Edits to a minibinder against a Twin-arginine translocation signal domain-containing protein

The target is a Twin-arginine translocation signal domain-containing protein from Candidatus Aenigmatarchaeota archaeon.

Target sequence: MKEYVNNPGREFSRRGFLKTAGTAAAAMLYAAPPAQAQEPNWILGVWEGAHAPRGASLGYEDSARFEFFRNGDITSWKATRKMSSSGSGTDYLEISGRILKISKSSVELTGKYELGSTILAAVGKEVRYSLKQEMQDDDSLALSGTAIGANNVSFSVKLHKKPPLRKE

Starting binder sequence: GSDITVDEVVRAKHETLKVLKKALEKTKSEKGKKRVLEAMVKAHDFYDKGIYMAQKANDREEERRRRQ

A model of the two together, with the target as the first chain:
């Protein structure tokens, strides 16, 4: 299983250089990772947990899966929320965004609901997260806090970092 | 009862969307699918506003209790 190889720089990849130019572009991308000089980002990876309107009982939680990943020099994220339902399980929201602020123990996120969401009313609307990182008793990491979504609905959010699935 | 709770509105939202989702699955025409999707959009907005109002009502009651 190889990693995903896609050139997000549309202007560069679409120039249509010969195969040697494409190889040089790939080498240049590998050779210039200035983000590695900053530090390991504790947030990178997969986080899973619960996302529920504040004040709702536990039975009304959406499951949530966040992935934080490098996108050039910045860390981006994407998430899927699956609506809690005793019936179907196919309603979901897809969200993508960026980090507004991050410290050793907290993060603020901004995101937008994407066209892949089954709930079109949310598409294009914004959501903002304010989360604090905690180390759990078993040394795993958790994020907890609040989100403000469409129509100012406040959400409680609790996520746990998943161990890396595979390195290769 | 006197005040609507967050749980009551969330439950109503989920039940309404479940019904509309089943209608979407049964609808064959493109025009019919569009109508069901529009109803789902309206339902999301309506119930989200209800959830927000219930959250505000809870906040006011909680503040009142702290003052006593």
């Amino acid at each position: 299983m190889k990693e995903y190889v896609n050139n997000p720089g549309r202007e560069f990849s679409r120039r249509g250089f010969l195969k040697t130019a494409g190889t040089a572009a790939a080498a240049m991308l590998y050779a210039a990772p200035p983000a590695q000089a900053q530090e390991p980002n504790w947030i990178l990876g997969v986080w899973e947990g619960a996302h529920a309107p504040r004040g709702a009982s536990l039975g009304y939680e959406d499951s949530a899966r966040f992935e934080f990943f490098r996108n050039g020099d910045i860390t981006s994220w994407k998430a899927t929320r699956k609506m809690s339902s005793s019936g179907s399980g196919t309603d979901y929201l897809e969200i993508s965004g960026r980090i507004l602020k991050i410290s050793k123990s907290s993060v603020e996120l901004t995101g937008k609901y994407e066209l892949g969401s089954t709930i079109l009313a949310a598409v294009g609307k914004e959501v903002r997260y304010s989360l604090k990182q905690e180390m759990q008793d078993d040394d795993s990491l958790a994020l907890s806090g609040t989100a403000i979504g469409a129509n100012n609905v406040s959400f409680s959010v609790k996520l746990h970092k998943k161990p890396p699935l595979r390195k290769e | 009862g006197s005040d609507i709770t967050v749980d009551e509105v969330v439950r109503a939202k989920h039940e309404t969307l479940k019904v509309l989702k089943k209608a979407l699955e049964k609808t064959k025409s493109e025009k019919g699918k569009k109508r069901v999707l529009e109803a789902m959009v309206k339902a999301h907005d309506f119930y989200d506003k209800g959830i927000y109002m219930a959250q505000k009502a809870n906040d006011r009651e909680e503040e009142r209790r702290r003052r006593q």

All structures and changes in binding described here are predictions of a computational model, and none has been observed in an experiment.

Round 1 makes the edit G1Q in the starting design, which serves as the first baseline. G1 lies in a loop at the binder's N-terminus and has no lasting contact with the target. The edit is computed to be neutral and is not kept. Q1 also stays clear of the target, which probably explains the lack of effect.

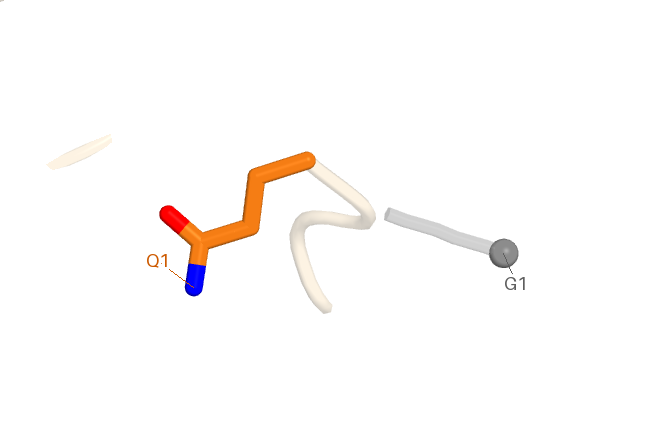
Close-up of G1Q with the old binder overlaid on the new pose, the old side chain in gray and the new in orange; target residues, blue in other close-ups, are too distant to appear. In every panel, a dashed line is a polar contact in that particular model; only those that persist from model to model count as bonds in the text.

Round 2 tests R11K in the binder's first helix, where R11 hydrogen bonds to target Y60 and rests against it. Predicted binding is essentially unchanged, and the baseline stays. K11 keeps the positive charge but only grazes Y60, suggesting that the arginine's contacts contribute little.

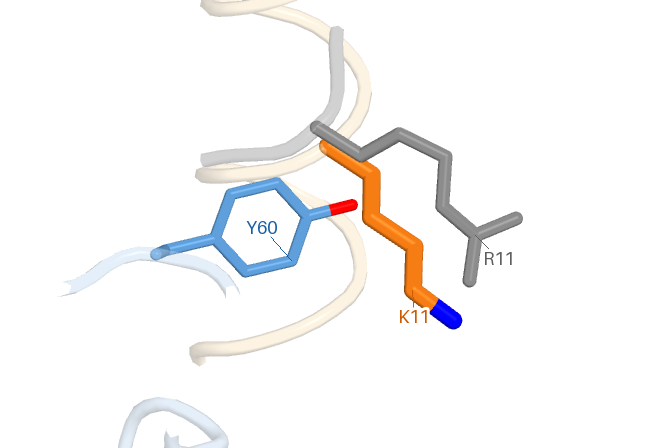
R11K is shown beside target Y60.

Round 3 combines R11K with Q55E. R11 contacts target Y60, while Q55, in the binder's second helix, hydrogen bonds to the backbone of target R54 and S154 and lies against S154. The pair is predicted to diminish binding sharply and is dropped. The variant cannot be placed reliably on the target, so its contacts are unknown. Because R11K alone is neutral, Q55E is the likely cause. A glutamine side chain both donates and accepts hydrogen bonds, whereas glutamate only accepts them and may bring a negative charge close to backbone carbonyls.

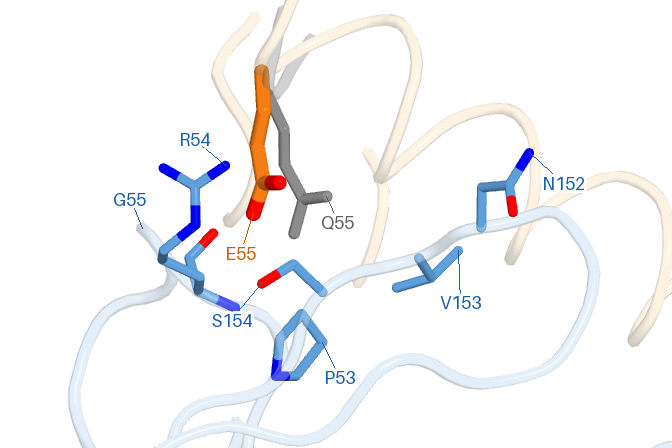
Q55E is overlaid on the baseline pose near target R54, V153 and S154.

Round 4 introduces V10L in the first helix, where V10 sits against target P53 and Y60. The variant outperforms the baseline in silico and replaces it. L10 touches the same residues, and its longer hydrophobic side chain plausibly fills the space by their rings more fully. The gain comes despite lost packing between binder D7, R11 and K21 and target A56, Y60 and D91, respectively.

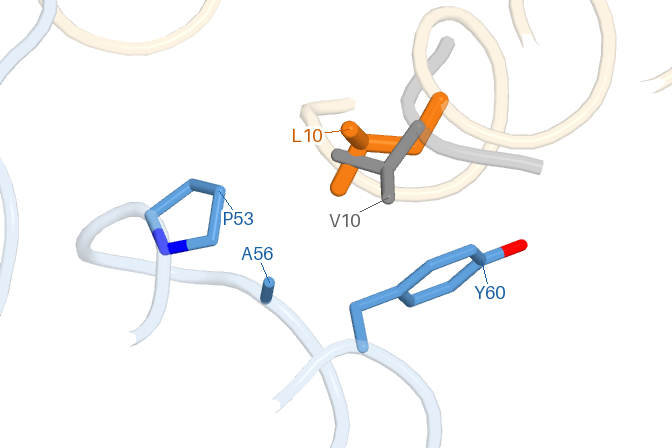
V10L is shown with target P53, A56 and Y60.

Round 5 pairs V6A with Q55T. V6, early in the first helix, lies against target loop residues G55 and A56, and binder Q55 bonds to the backbone of target R54 and S154. The combination is computed to be strongly unfavorable and is discarded. No dependable bound arrangement emerges. Alanine would cover less of the loop, and threonine may be too short to reach the backbone, but the two effects cannot be separated.

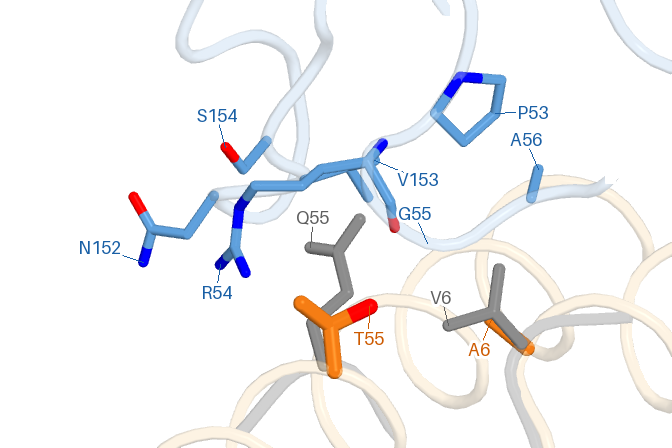
V6A and Q55T are overlaid on the baseline pose near target R54, G55, A56 and S154.

Round 6 applies R11K and Q55E to the baseline that now carries L10. Here R11 only brushes target Y60, while Q55 retains its bonds to target R54 and S154. The variant underperforms by a wide margin in silico and is not kept. Its position on the target is again uncertain, so the leucine apparently cannot make up for replacing the glutamine's amide with an acid.

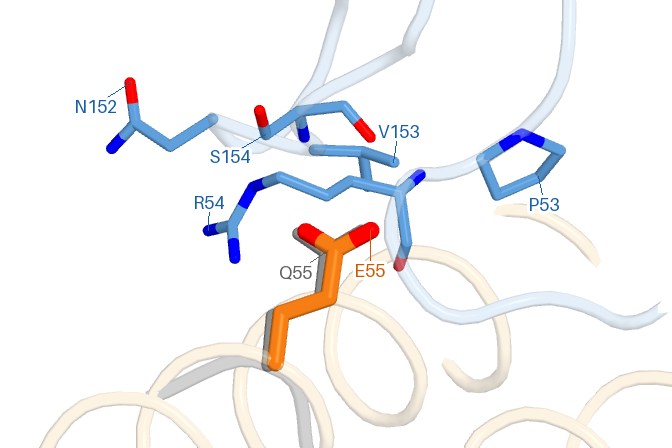
Q55E is superimposed on the baseline pose beside target P53, R54 and S154.

Round 7 tests E30S at a second-helix position that makes no persistent contact with the target. The edit leaves predicted binding about where it was, and E30 stays. S30 is also out of contact, so the negative charge here seems to matter little to the interface.

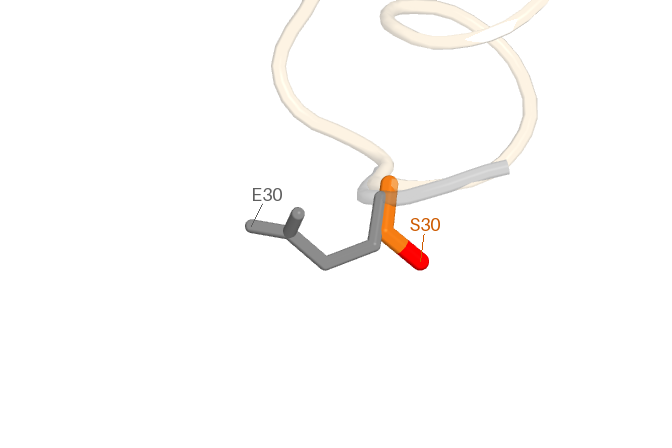
E30S is shown with no target residue near enough to draw.

Round 8 makes two edits in the second helix, L37I and Y52F. L37 lightly touches target L120, and Y52 leans on target N152. Together they are computed to be neutral, and neither is retained. I37 has no steady partner, while F52 still meets N152. The tyrosine hydroxyl and the marginal contact with L120 both appear dispensable.

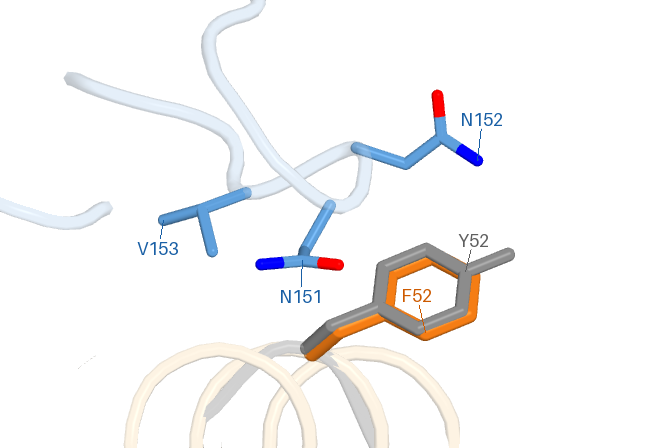
Y52F is shown with target N151, N152 and V153.

Round 9 combines V6Y with Y52K. V6 contacts target G55 and A56, and Y52 contacts target N152. These edits are predicted to diminish binding greatly, and the baseline stands. The model finds no convincing placement for the variant. Tyrosine may be too bulky beside the target loop, or lysine may suit a packing position poorly, and either edit could be responsible.

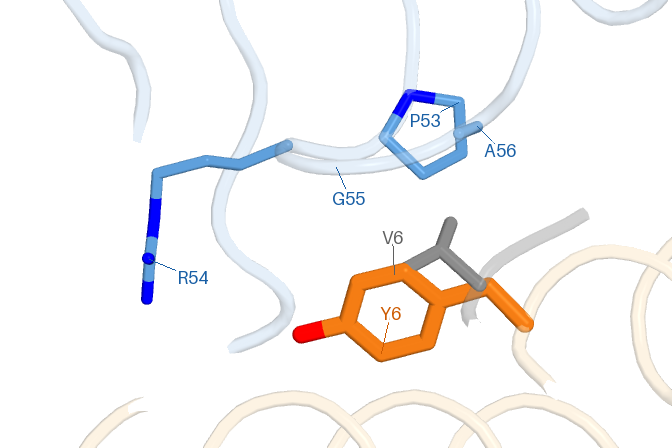
V6Y is shown with target P53, R54, G55 and A56.

Round 10 introduces K49Q and Q55R in the second helix. In this baseline K49 rests against target N151, and Q55 bonds to the backbone of target R54 and S154. The computed effect is highly unfavorable, so both edits are dropped. The complex is too uncertain for contacts to be assigned. Arginine can donate hydrogen bonds, but its length and charge may not fit the glutamine's site. This agrees with the other replacements of Q55, although a contribution from K49Q cannot be excluded.

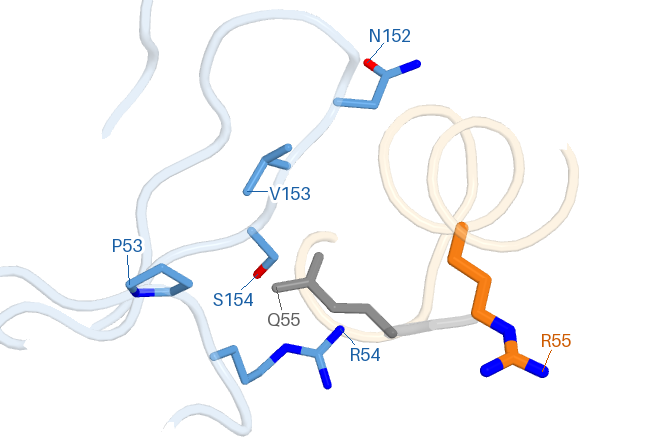
Q55R is overlaid on the baseline pose near target R54, N152 and S154.

Round 11 tests H14K in the first helix, where H14 lies against target Y60 and S85. The variant performs on a par with the baseline in silico and is not adopted. K14 only skims target S85 and S86, which suggests that the packing of the histidine ring gives little net benefit.

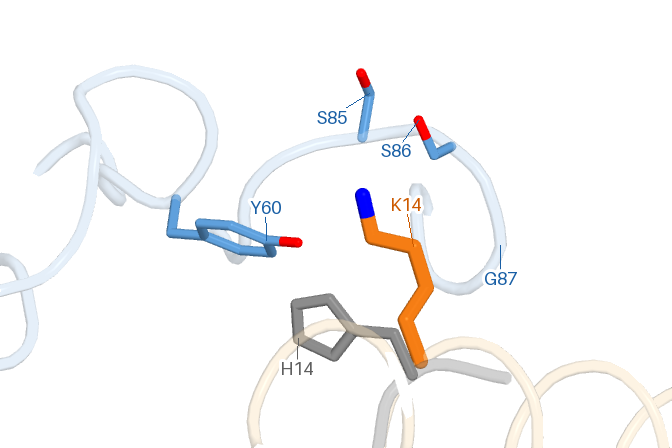
H14K is shown with target Y60, S85, S86 and G87.

Round 12 pairs R11K with Y52V. R11 makes only glancing contact with target Y60, and Y52 sits against target N152. The pair is predicted to boost binding, and both edits join L10 in the baseline. K11 remains at the fringe of Y60, while V52 now meets target V153. Nearby, binder D48 gains a hydrogen bond to target N151, and binder K49 loses its contact with that residue. Since R11K is neutral in the starting design, Y52V is the likelier contributor, though it is not tested alone. A compact hydrophobic side chain may let the helix settle better against the target strand.

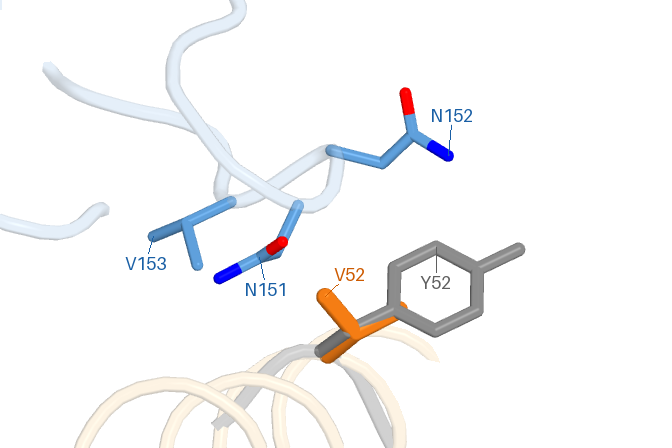
Y52V is shown near target N151, N152 and V153, with the old binder overlaid on the new pose.

Round 13 makes the edits L10A and D45F. L10 contacts target P53 and Y60, while D45, in the second helix, forms a salt bridge with target K125 and a hydrogen bond with target N151. The variant underperforms in silico and is set aside. A10 no longer holds any target contact, and binder D7 trades packing against Y60 for packing against target A56. F45 lies against N151 but makes neither polar interaction. Lost hydrophobic bulk at one site and lost polar bonding at the other are both plausible causes.

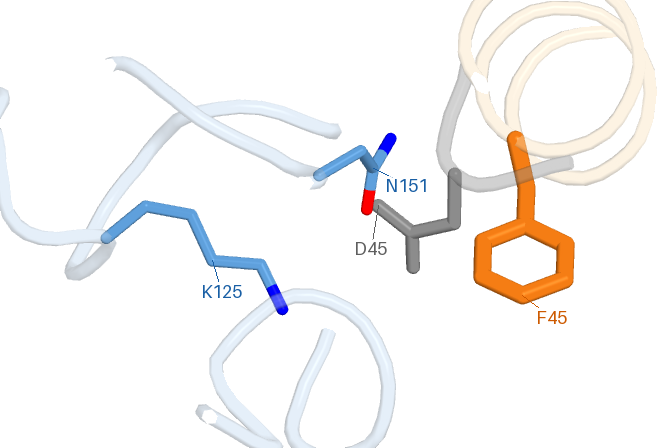
D45F is shown with target K125 and N151.

Round 14 combines L10F with Q55H. L10 rests on target P53 and Y60, and Q55 bonds to the backbone of target R54 and S154. The edits are predicted to diminish binding severely and are not kept. No trustworthy model of the complex results. Phenylalanine might overfill the leucine's space, and a rigid histidine ring may not reproduce the glutamine's bonding geometry. The large losses in earlier variants lacking Q55 point toward Q55H without clearing L10F.

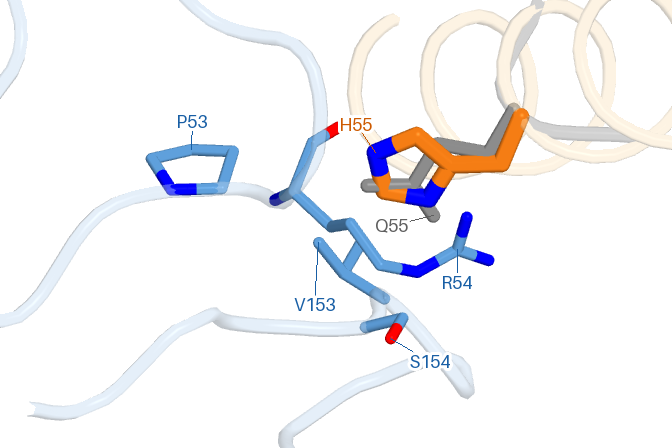
Q55H is overlaid on the baseline pose near target P53, R54, V153 and S154.

Round 15 introduces A39T and V52P in the second helix. A39 has no regular target partner, and V52 touches target V153. The change is computed to be unfavorable, leaving the baseline in place. The binder shifts on the target, and P52 meets target N152 instead. Binder D48 loses its hydrogen bond to target N151 and its packing against N151 and V153, while binder H14 and K49 pick up target G87 and N151, respectively. Proline lacks the backbone NH used in helical hydrogen bonding, so local distortion is a reasonable explanation, although the edit is not isolated from A39T.

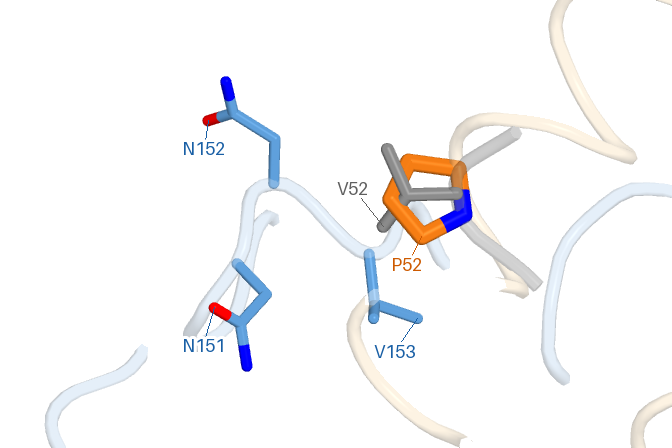
V52P is shown with target N151, N152 and V153.

Round 16 tests K42G and Y47F, at second-helix positions that do not steadily engage the target. Predicted binding stays about the same, and neither edit is carried forward. G42 and F47 likewise form no lasting contacts, consistent with both positions lying outside the working interface.

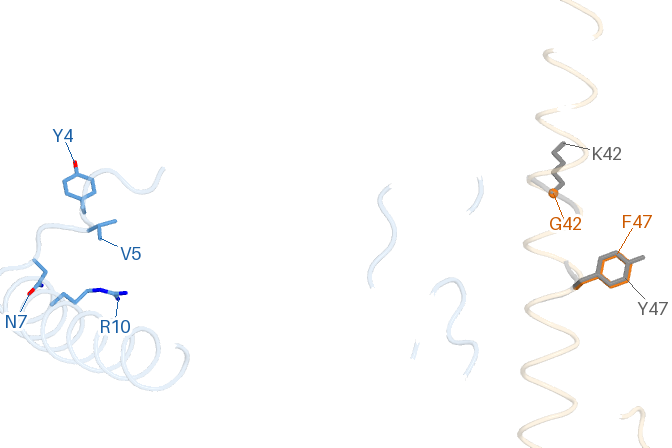
K42G and Y47F are shown with target Y4, V5, N7 and R10.

Round 17 pairs H14N with D45N. H14 lies against target Y60 and hydrogen bonds to target S85, while D45 has a salt bridge to target K125 and a hydrogen bond to target N151. The pair is computed to be favorable, and both edits enter the baseline. N14 only grazes Y60, N45 hydrogen bonds to both K125 and N151, and binder V52 adds a contact with target N152. A neutral amide may satisfy the same polar partners as aspartate at a lower cost of shedding water. The gain cannot, however, be assigned to either edit alone.

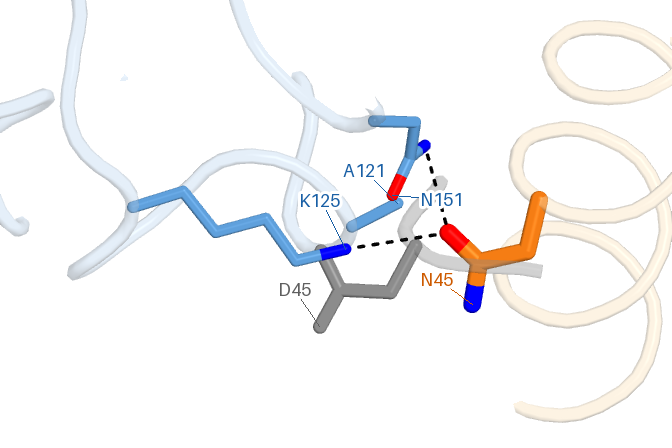
D45N is shown with target A121, K125 and N151.

Round 18 makes the edits D7N and D48T. In the first helix, D7 hydrogen bonds to the side chain and backbone of target S57 and packs against target A56, S57 and Y60. In the second, D48 hydrogen bonds to target N151 and lies against N151 and V153. In silico the variant underperforms, and it is discarded. N7 keeps the bonds to S57 and the contact with Y60 but loses its other packing. T48 keeps its packing without the hydrogen bond, and binder V52 loses contact with target N152. Either edit could account for the decline.

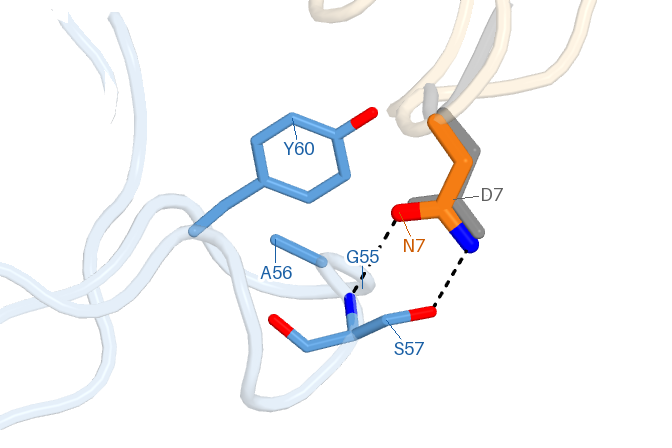
D7N is shown with target G55, A56, S57 and Y60.

Round 19 tests D48T alone, replacing the aspartate that bonds to target N151 and rests against N151 and V153. The edit is predicted to diminish binding and is not kept. This time T48 retains the hydrogen bond and the V153 contact but no longer packs against N151. D48T could therefore explain the previous result without D7N, though a missing hydrogen bond cannot be the shared cause. Both variants lose the contact between binder V52 and target N152, suggesting that the branched threonine alters how the helix sits against the strand.

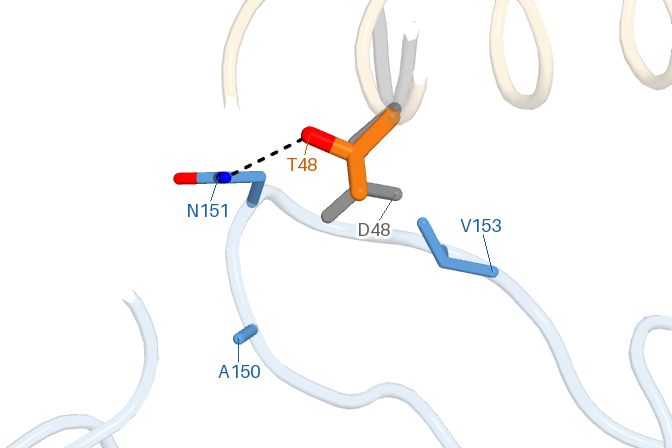
D48T is shown with target A150, N151 and V153.

The best design overall is the baseline from round 17, which carries V10L, R11K, H14N, D45N and Y52V. It far outperforms the starting design in silico, and its interface is predicted with confidence.

Final binder sequence: GSDITVDEVLKAKNETLKVLKKALEKTKSEKGKKRVLEAMVKAHNFYDKGIVMAQKANDREEERRRRQ

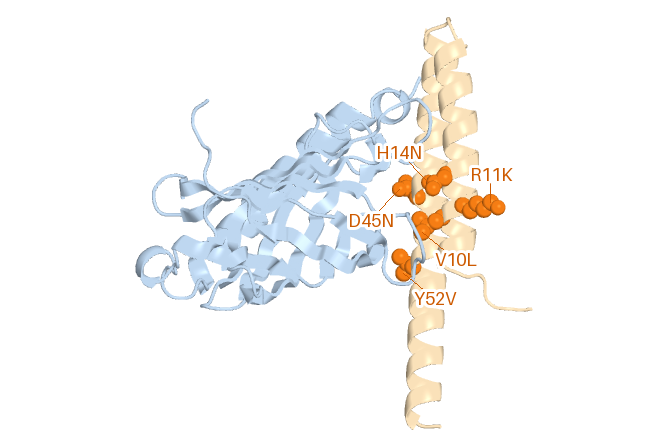
The whole final complex is shown with the target in pale blue, the binder in pale orange and the side chains that differ from the start as orange spheres.

The predictions favor a binder whose first helix covers the target region from P53 to Y60 and whose second helix follows target N151 to S154. In the first helix, they favor a medium-sized aliphatic side chain at position 10, where leucine improves on valine against target P53 and Y60. The best design also keeps V6 against target G55 and A56, and D7 bonded to target S57. Binder positions 11 and 14 tolerate side chains that make little contact.

In the second helix, the predictions favor glutamine at position 55 to bond with the backbone of target R54 and S154, and aspartate over threonine at position 48 beside target N151. On the evidence of paired edits, they also favor a compact hydrophobic residue at position 52 against target N152 and V153, and a small polar residue such as asparagine at position 45 for target K125 and N151. Other modelled contacts remain untested: binder K21 and D59 form salt bridges with target D91 and R54, respectively, binder V41 and H44 cover target A121, with H44 also reaching target I119, and binder I51 meets target V153.

The predictions weigh most heavily against replacing binder Q55, since every variant that does so fares much worse, although each carries a second edit. With less certainty about the individual edits, they also disfavor alanine or an aromatic ring at binder positions 6 and 10, phenylalanine at position 45, and lysine or proline at position 52.